Designing an antibody Fv against a Peribacillus hxlR-type protein

Near the C-terminus of our target, an HTH hxlR-type domain-containing protein from Peribacillus, sits a tryptophan whose broad ring met both chains of the starting antibody. It shares a helix with histidines, glutamates and small hydrophobic residues. The structures and outcomes that follow all came from computation, and none was checked in the laboratory.

Target sequence: MKKSNCETKLDVCSNYHSTIEFIGRKWMGIIIYTLMSGPKRYHEILSAVPGISDRLLTKRLNELVNANIVNKHYLDSSTKKVEYTLTPSGIALKEVIVAIHHWIEVYEWEQNK

Starting design: VH: QVQLVQSGAEVKKPGSSVKVSCKASGGTLNDYSASWVRQAPGQGLEYLGWIRPVFDVAKYNEKFKGRVTITADKSTSTAYMELSSLRSEDTAVYYCARPDDYISSRFELDYWGQGTMVTVSS VL: DVVMTQSPLSLPVTLGQPASISCRSSQSLLDRNGNNYLYWFQQRPGQSPRRLIYKASNRYSGVPDRFSGSGSGTDFTLKISRVEAEDVGVYYCMQALHAPPTFGQGTKLEIK

Folding the sequences together gives this model.
């Protein structure tokens, strides 16, 4: 990927906006989280995200593969058995997911004071 | 499997402070919400507060009115709970607990330490 | 604080018979996504509490099938279909929707 404009210390940069938009897509964070525990088959991801359709899960996985966040692996010579894993870039998103969840915990705690 | 190992039993005088430690082995606390809960002898459970060590932000049950301080040391994967201005009614077993994963539902208490008996007597 | 009320507080049961424990919350535990933030724990004599049920009705891995949870909103139930000797102990419900999390008083299950 190309180097980000954020190295210039701008208040707002285009890579930040596009990244937030991408990560914020419905189910995106949950799919990434699901893969943190190791390789998953398509149906394992589908079952871990109740309410997602096959069409939307396929779309999200393709977006993640195209962005080099997820790898798609074929388990044998057949193209019918596939497994999804996180790339090093995908694994680095753990800290982001943890931070979002932490913010949610703090926010909810403060709402009930 | 993560195990939470707590510091040993303590006997304290009223008005003093106690600091209980909780160390993760076979895993970490750093990415997880670590909670503290106590249980007075023959009584139920009472929630004290929590910390997520990587962000070093703690939240407390208002009942303790600033007597509780929860901290963490990420380098040792250890959480601490300090209770000050001790009273006889603070005599209890103090537990730490951690959720199974780092984006679990709020305040899940999946793994528990063995407990630390704190006795406050004059 | 949300008050959690368990009944009964003492539950003697004949071995092999069913047991039922009620937990009532002073406020709804149902969030906007349809989740009930009600949790059940078991504390065997001399041990730390251990997890049994999350979000009202879901067993944790390793919890026997004879344990089941049900309920929504303010009224919840833990059932043991056939009590075994190792089920002796104190059972707590906990709400985790409202801060701080709060526990019921506990229900002591004994074999009579």
């Amino acid at each position: 990927m190309k180097k980000s404009n954020c190295e210039t210390k701008l208040d707002v940069c285009s890579n930040y906006h596009s990244t937030i938009e991408f990560i914020g897509r419905k189910w995106m964070g949950i799919i990434i989280y699901t893969l943190m525990s190791g390789p998953k088959r398509y149906h394992e991801i589908l079952s871990a995200v109740p309410g997602i359709s096959d069409r939307l899960l396929t779309k999200r996985l393709n977006e993640l593969v195209n962005a080099n966040i997820v790898n798609k692996h074929y388990l044998d010579s057949s193209t019918k058995k596939v497994e999804y894993t996180l790339t090093p870039s995908g694994i680095a998103l753990k800290e982001v997911i943890v931070a979002i969840h932490h913010w949610i915990e703090v926010y909810e705690w403060e709402q009930n004071k | 499997q993560v195990q939470l190992v707590q510091s040993g039993a303590e006997v304290k005088k009223p008005g003093s402070s106690v600091k209980v430690s909780c160390k993760a082995s076979g895993g970490t606390l750093n990415d997880y919400s670590a909670s503290w809960v106590r249980q007075a002898p023959g009584q139920g459970l009472e929630y004290l507060g929590w910390i997520r060590p990587v962000f070093d932000v703690a939240k407390y049950n208002e009942k303790f009115k600033g007597r509780v301080t929860i901290t963490a040391d990420k380098s040792t994967s250890t959480a601490y709970m300090e209770l000050s201005s001790l009273r006889s009614e603070d005599t209890a077993v103090y537990y730490c607990a951690r959720p199974d994963d780092y984006i679990s539902s709020r305040f899940e208490l999946d793994y528990w330490g063995q407990g630390t008996m704190v006795t406050v007597s004059s | 604080d949300v008050v959690m009320t368990q009944s009964p507080l003492s539950l003697p049961v004949t071995l092999g018979q069913p047991a039922s424990i009620s937990c009532r919350s002073s406020q709804s535990l149902l969030d906007r996504n349809g989740n009930n933030y009600l949790y059940w724990f078991q504390q065997r004599p001399g041990q730390s509490p251990r997890r049994l049920i999350y979000k009202a009705s879901n067993r944790y891995s390793g919890v026997p099938d004879r344990f089941s949870g049900s309920g929504s909103g303010t009224d919840f139930t833990l059932k043991i279909s056939r009590v075994e000797a190792e089920d002796v102990g104190v059972y707590y419900c906990m709400q985790a929707l409202h801060a701080p999390p709060t526990f019921g008083q506990g229900t002591k299950l004994e074999i009579k």

Antibody residues are labelled VH or VL and numbered sequentially along each chain; residues without a label are the target's. At the start, VH lay along the helix from Lys94 to Glu110 and also reached Tyr33, while VL met that tryptophan, Trp109, and nearby Asn112. Each round was built on the best design so far and compared with it.

1. We begin with VH Asp31 to Ile and VH Tyr102 to Phe. The aspartate had formed a salt bridge with Lys94, and the tyrosine had rested against Tyr33, Lys94 and Val98. The variant was predicted to bind worse and was set aside. It could not be placed reliably on the target, so the missing charge and the missing hydroxyl both remained suspects.

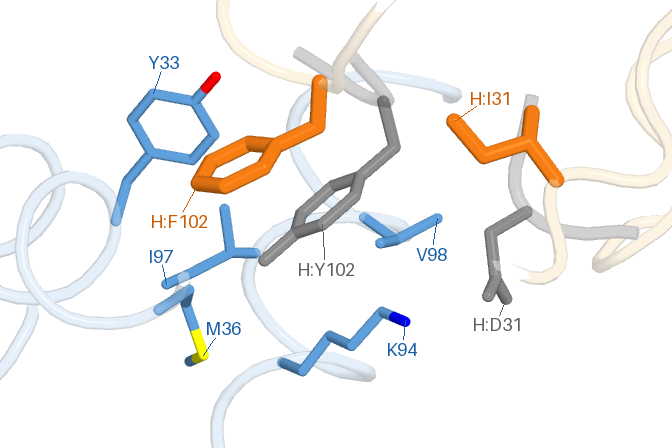
VH Asp31 to Ile and VH Tyr102 to Phe, overlaid on the earlier pose, with old side chains gray, new ones orange, and target residues including Tyr33, Lys94 and Val98 blue. Throughout, dashed lines are the polar contacts of just the one model drawn; the text goes by what most predictions agree on, which may be fewer bonds.

2. Next came VH Lys59 to His and VH Phe107 to Arg. Both old residues had touched Trp109, and the lysine had also contacted Val106 and paired with Glu110. Predicted binding was improved, and both mutations were carried forward. VH His59 kept Val106 and Trp109 but lost the salt bridge, while VH Arg107 lay against Trp109 and paired with Glu105. Arginine can offer a flat face to a ring and a charge to an acid, which may have suited this spot, though this round alone could not assign credit.

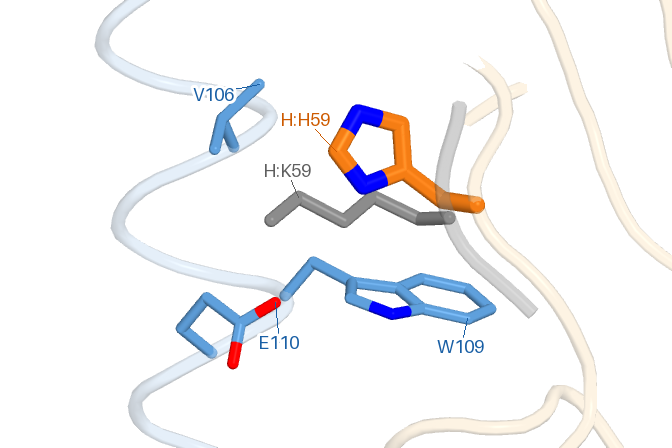
VH Lys59 to His, beside target Val106, Trp109 and Glu110.

3. This round combined VH Ser104 to Ile with VL Pro100 to Leu. The originals had only grazed Glu105 and Trp109, respectively. Together the mutations were predicted to diminish binding sharply. Neither new side chain found much to touch, and despite some gains elsewhere, VH Trp50 lost Val106 and VL Ala99 lost its backbone hydrogen bond with Asn112. The serine or the proline may have mattered for loop shape.

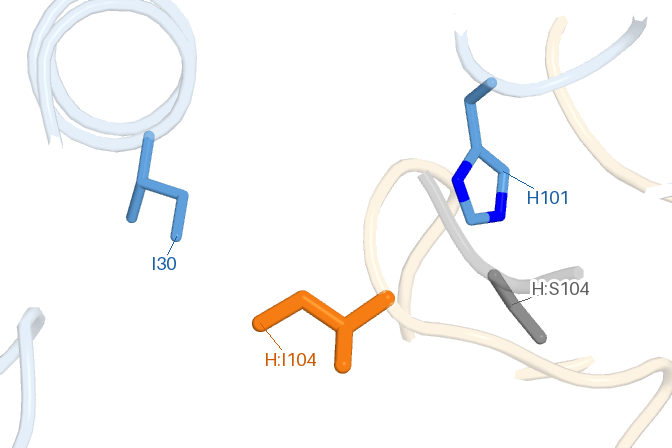
VH Ser104 to Ile, near target Ile30 and His101.

4. What about VH Tyr102 to His, on its own? This CDR-H3 tyrosine had lain against Tyr33, Lys94 and Val98. Predicted binding was greatly reduced, and no dependable structure emerged. A smaller, more polar ring plausibly covered that largely nonpolar patch less well.

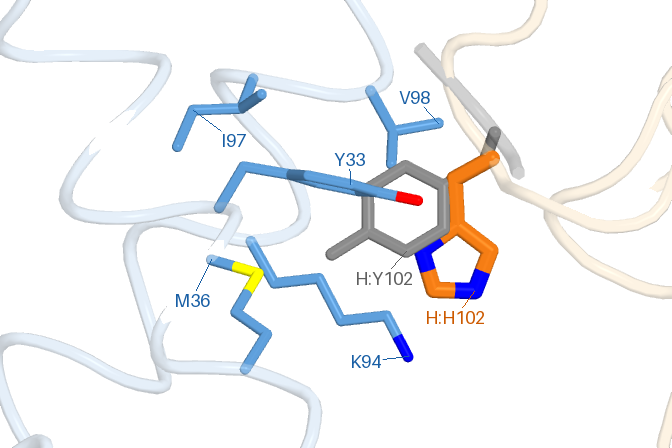
VH Tyr102 to His, among target Tyr33, Met36, Lys94, Ile97 and Val98.

5. VH His59 to Lys restored the starting residue where histidine had touched Val106 and Trp109. Predicted binding was essentially unchanged, so the histidine stayed. The lysine regained its salt bridge with Glu110, and VL Arg32 paired with Glu108, to no net benefit. Since either residue served here, the gain in round 2 most likely came from VH Arg107.

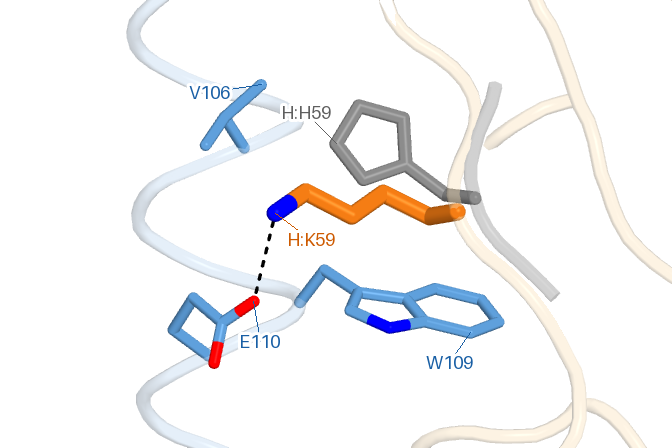
VH His59 to Lys, with target Val106, Trp109 and Glu110.

6. Also in CDR-H2, VH Trp50 to Arg replaced a ring that had spanned His102, Glu105, Val106 and Trp109. This design was predicted to bind far worse. Its position on the target was uncertain, but a flexible, charged chain probably could not substitute for a broad ring, even with a glutamate nearby.

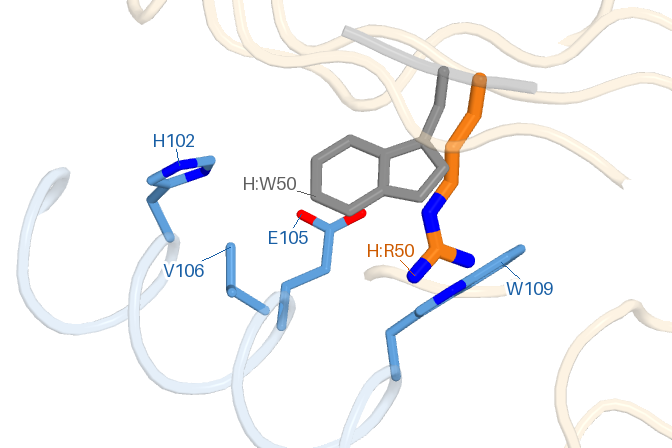
VH Trp50 to Arg, facing target His102, Glu105, Val106 and Trp109.

7. Back in CDR-H3, VH Asp101 to Glu accompanied VH Tyr102 to Thr. The aspartate had just brushed Tyr33, while the tyrosine had covered Tyr33, Lys94 and Val98. Predicted binding fell steeply, with no trustworthy pose to inspect. Losing the large ring would fit round 4, although the longer acid may have contributed.

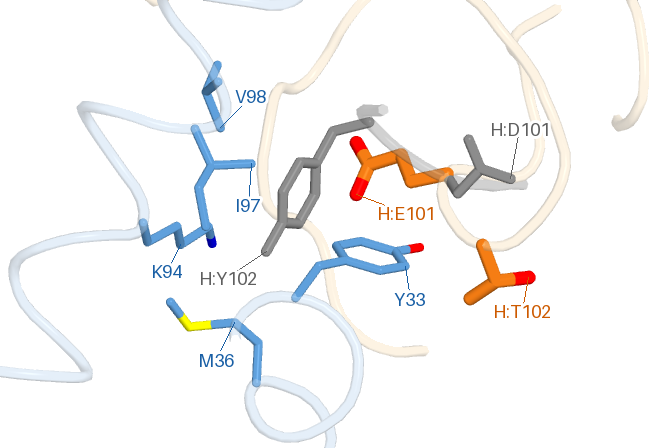
VH Asp101 to Glu and VH Tyr102 to Thr, overlaid on the earlier pose near target Tyr33, Lys94 and Val98.

8. One position along, VH Ile103 to Ser changed a residue that had nestled against Tyr33 and His101. The mutation was predicted to diminish binding severely. No convincing complex was obtained, but serine presumably offered too little hydrophobic surface to fill the isoleucine's place.

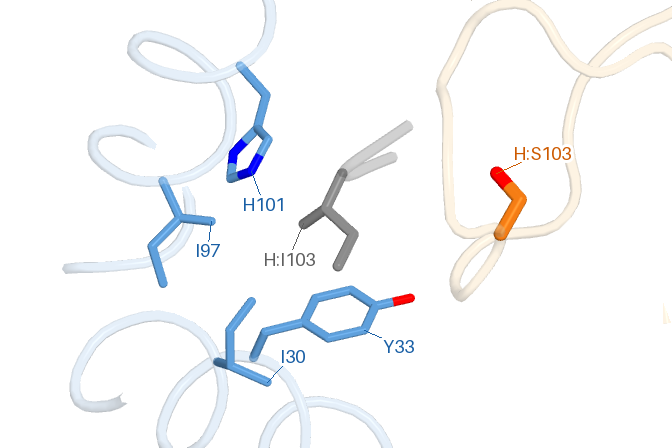
VH Ile103 to Ser, overlaid on the earlier pose with target Ile30, Tyr33, Ile97 and His101.

9. Two serines changed together, VH Ser33 to Tyr and VH Ser105 to Glu. The first had hydrogen-bonded to Glu105; the second had touched that glutamate and hydrogen-bonded to Glu108. The pair was predicted to diminish binding. VH Tyr33 reached the backbone of His101, but VH Glu105 made little contact, and VH Arg52 lost its salt bridge with the target's Glu105. Crowding by the ring, or repulsion between acids, could have been responsible.

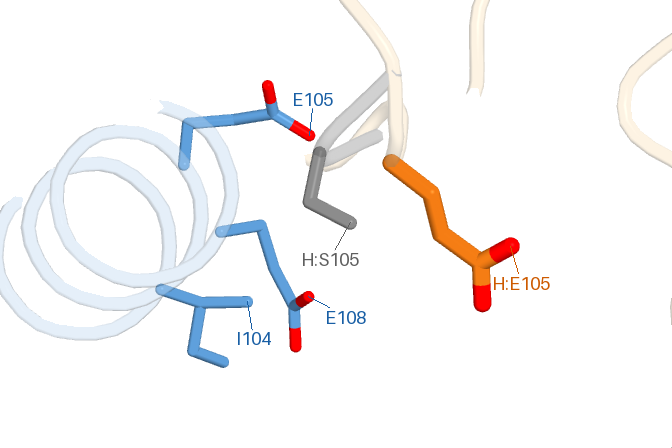
VH Ser105 to Glu, near target Ile104, Glu105 and Glu108.

10. VH Ile103 to Phe returned to the contact with Tyr33 and His101. Predicted binding was reduced. The ring kept both neighbours and added Gly29, Ile30 and Ile97, yet VH Arg107 lost its salt bridge with Glu105. Perhaps the extra bulk shifted the loop. Taken with the serine result, this suggested a preference for a medium-sized hydrophobic residue.

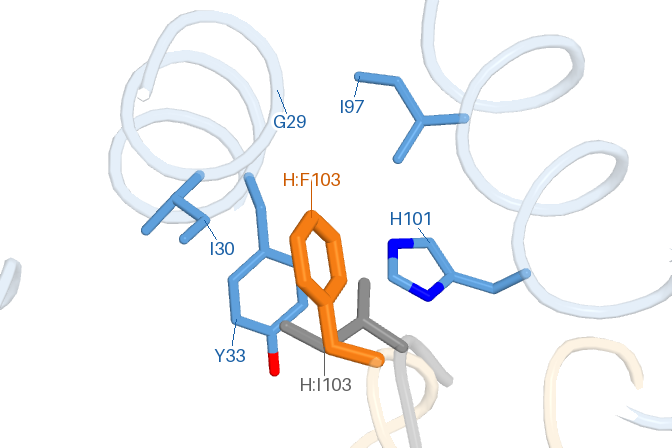
VH Ile103 to Phe, among target Gly29, Ile30, Tyr33, Ile97 and His101.

11. In CDR-L3, the mutation was VL Ala99 to Leu. The alanine had touched Trp109 and Lys113 and shared a backbone hydrogen bond with Asn112. The leucine variant was predicted to bind worse. It contacted Trp109 and Asn112, but that hydrogen bond was gone, as was the pairing of VH Arg107 with Glu105. A small side chain probably let the two backbones approach closely.

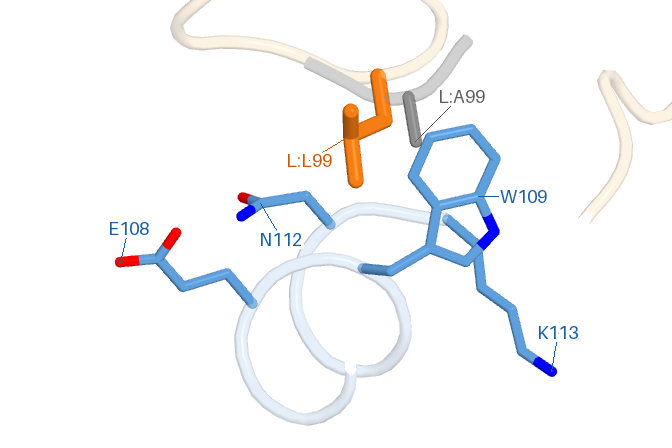
VL Ala99 to Leu, beside target Glu108, Trp109, Asn112 and Lys113.

12. VH Val54 to Met was paired with VL Pro101 to Leu. The valine had scarcely reached Val98, whereas the proline had sat against Trp109. Predicted binding was reduced. The methionine settled against Glu95 and Val98, but the leucine made no consistent contact. Uncovering part of Trp109 may have cost more than the methionine added, though the two were not separated.

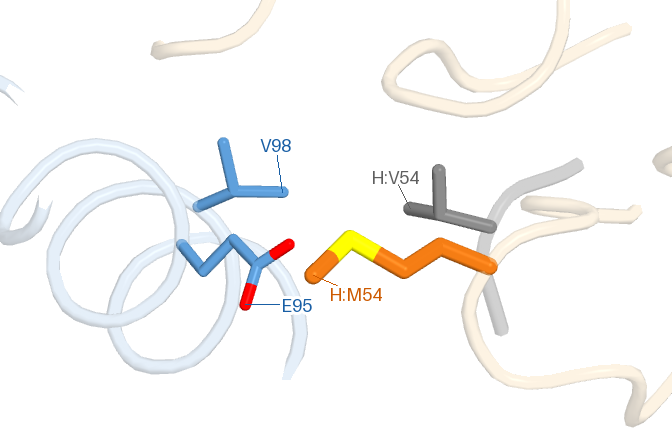
VH Val54 to Met, next to target Glu95 and Val98.

13. VH Arg106 to Trp replaced a CDR-H3 residue that had formed a salt bridge with Glu108. It was predicted to boost binding greatly, and the variant became the best design so far. The tryptophan lay across Glu105, Glu108 and Trp109, and hydrogen-bonded with Glu105 through both its backbone and its side chain. VH Arg107 left Glu105 and Trp109 to pair with Glu108, and VH Asp101 gained a hydrogen bond to Tyr33. The likely advantage was broad packing along the helix while a neighbour took over the salt bridge.

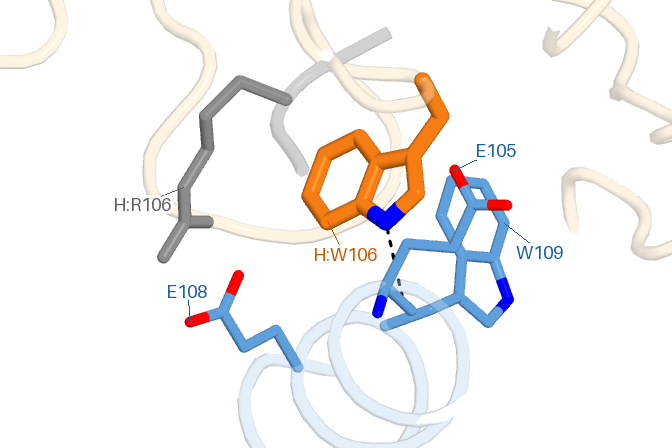
VH Arg106 to Trp, with the earlier binder overlaid on the new pose, against target Glu105, Glu108 and Trp109.

14. On that background came VH Tyr102 to Asp, where the ring had still met Tyr33, Lys94 and Val98. This variant was predicted to bind worse. The new aspartate hydrogen-bonded to Tyr33 and paired with Lys94, but VH Asp101 and VH Asp31 lost those very interactions, and its position no longer contacted Val98. It seemed to take over its neighbours' partners while giving up the ring's packing.

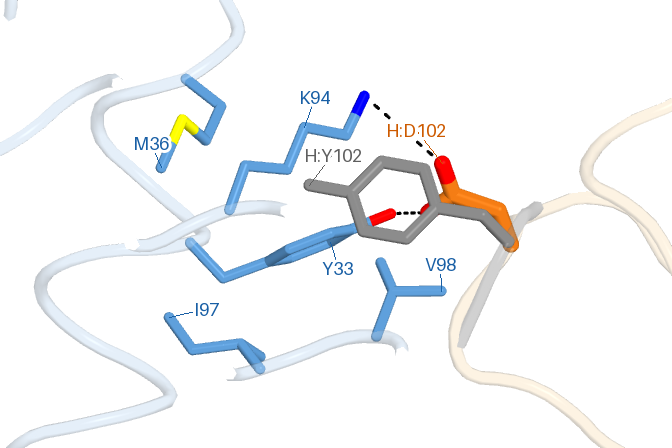
VH Tyr102 to Asp, with target residues including Tyr33, Lys94 and Val98.

15. VH Arg52 to Leu came with VH Asp101 to Gly. The arginine had leaned on His102 and paired with Glu105, and the aspartate had hydrogen-bonded to Tyr33. Predicted binding was much reduced. The leucine kept only His102, the glycine held no lasting contact, and VH Asp31, VH Trp50 and VH Trp106 each lost an interaction. Removing two polar anchors apparently loosened the wider interface, although each mutation's share was unknown.

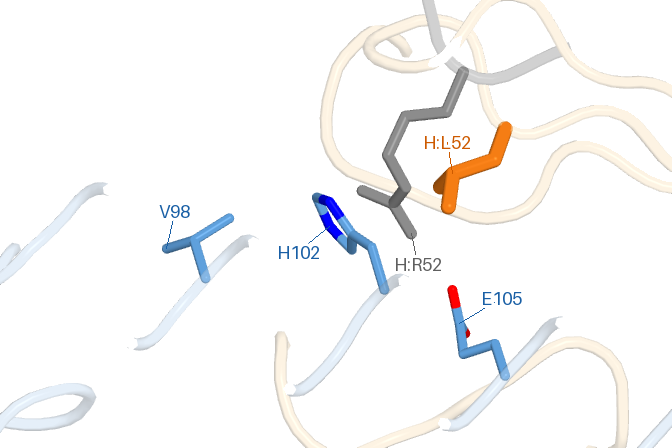
VH Arg52 to Leu, near target Val98, His102 and Glu105.

The best design overall was that of round 13, carrying VH Lys59 to His, VH Arg106 to Trp and VH Phe107 to Arg. It was predicted to bind far better than the start, with a confidently modelled interface.

Final design: VH: QVQLVQSGAEVKKPGSSVKVSCKASGGTLNDYSASWVRQAPGQGLEYLGWIRPVFDVAHYNEKFKGRVTITADKSTSTAYMELSSLRSEDTAVYYCARPDDYISSWRELDYWGQGTMVTVSS VL: DVVMTQSPLSLPVTLGQPASISCRSSQSLLDRNGNNYLYWFQQRPGQSPRRLIYKASNRYSGVPDRFSGSGSGTDFTLKISRVEAEDVGVYYCMQALHAPPTFGQGTKLEIK

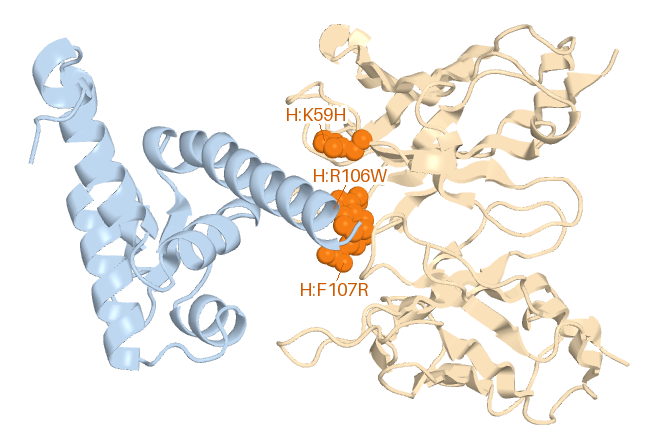
The final complex, with the target pale blue, the antibody pale orange and the side chains that differ from the start as orange spheres.

So what did this target want? The predictions favored large aromatic side chains along its helix: tryptophans at VH 50 and VH 106 around Glu105 and Trp109, and tyrosine at VH 102 over Tyr33, Lys94 and Val98. They favored arginine at VH 107 near the glutamates, isoleucine at VH 103 and a small residue at VL 99, while VH 59 accepted histidine or lysine. The best design also kept VH Arg52 and VH Ser33 on Glu105, VH Asp31 on Lys94, VH Asp101 on Tyr33 and VL Pro101 on Trp109, though these were only changed in pairs.

The predictions argued against trading the central packing residues for polar ones, against extra bulk at VH 103 or VL 99 and, more tentatively, against an acid facing Glu105 and Glu108. A new contact or salt bridge did not by itself improve predicted binding, and had to be weighed against what the rest of the interface lost.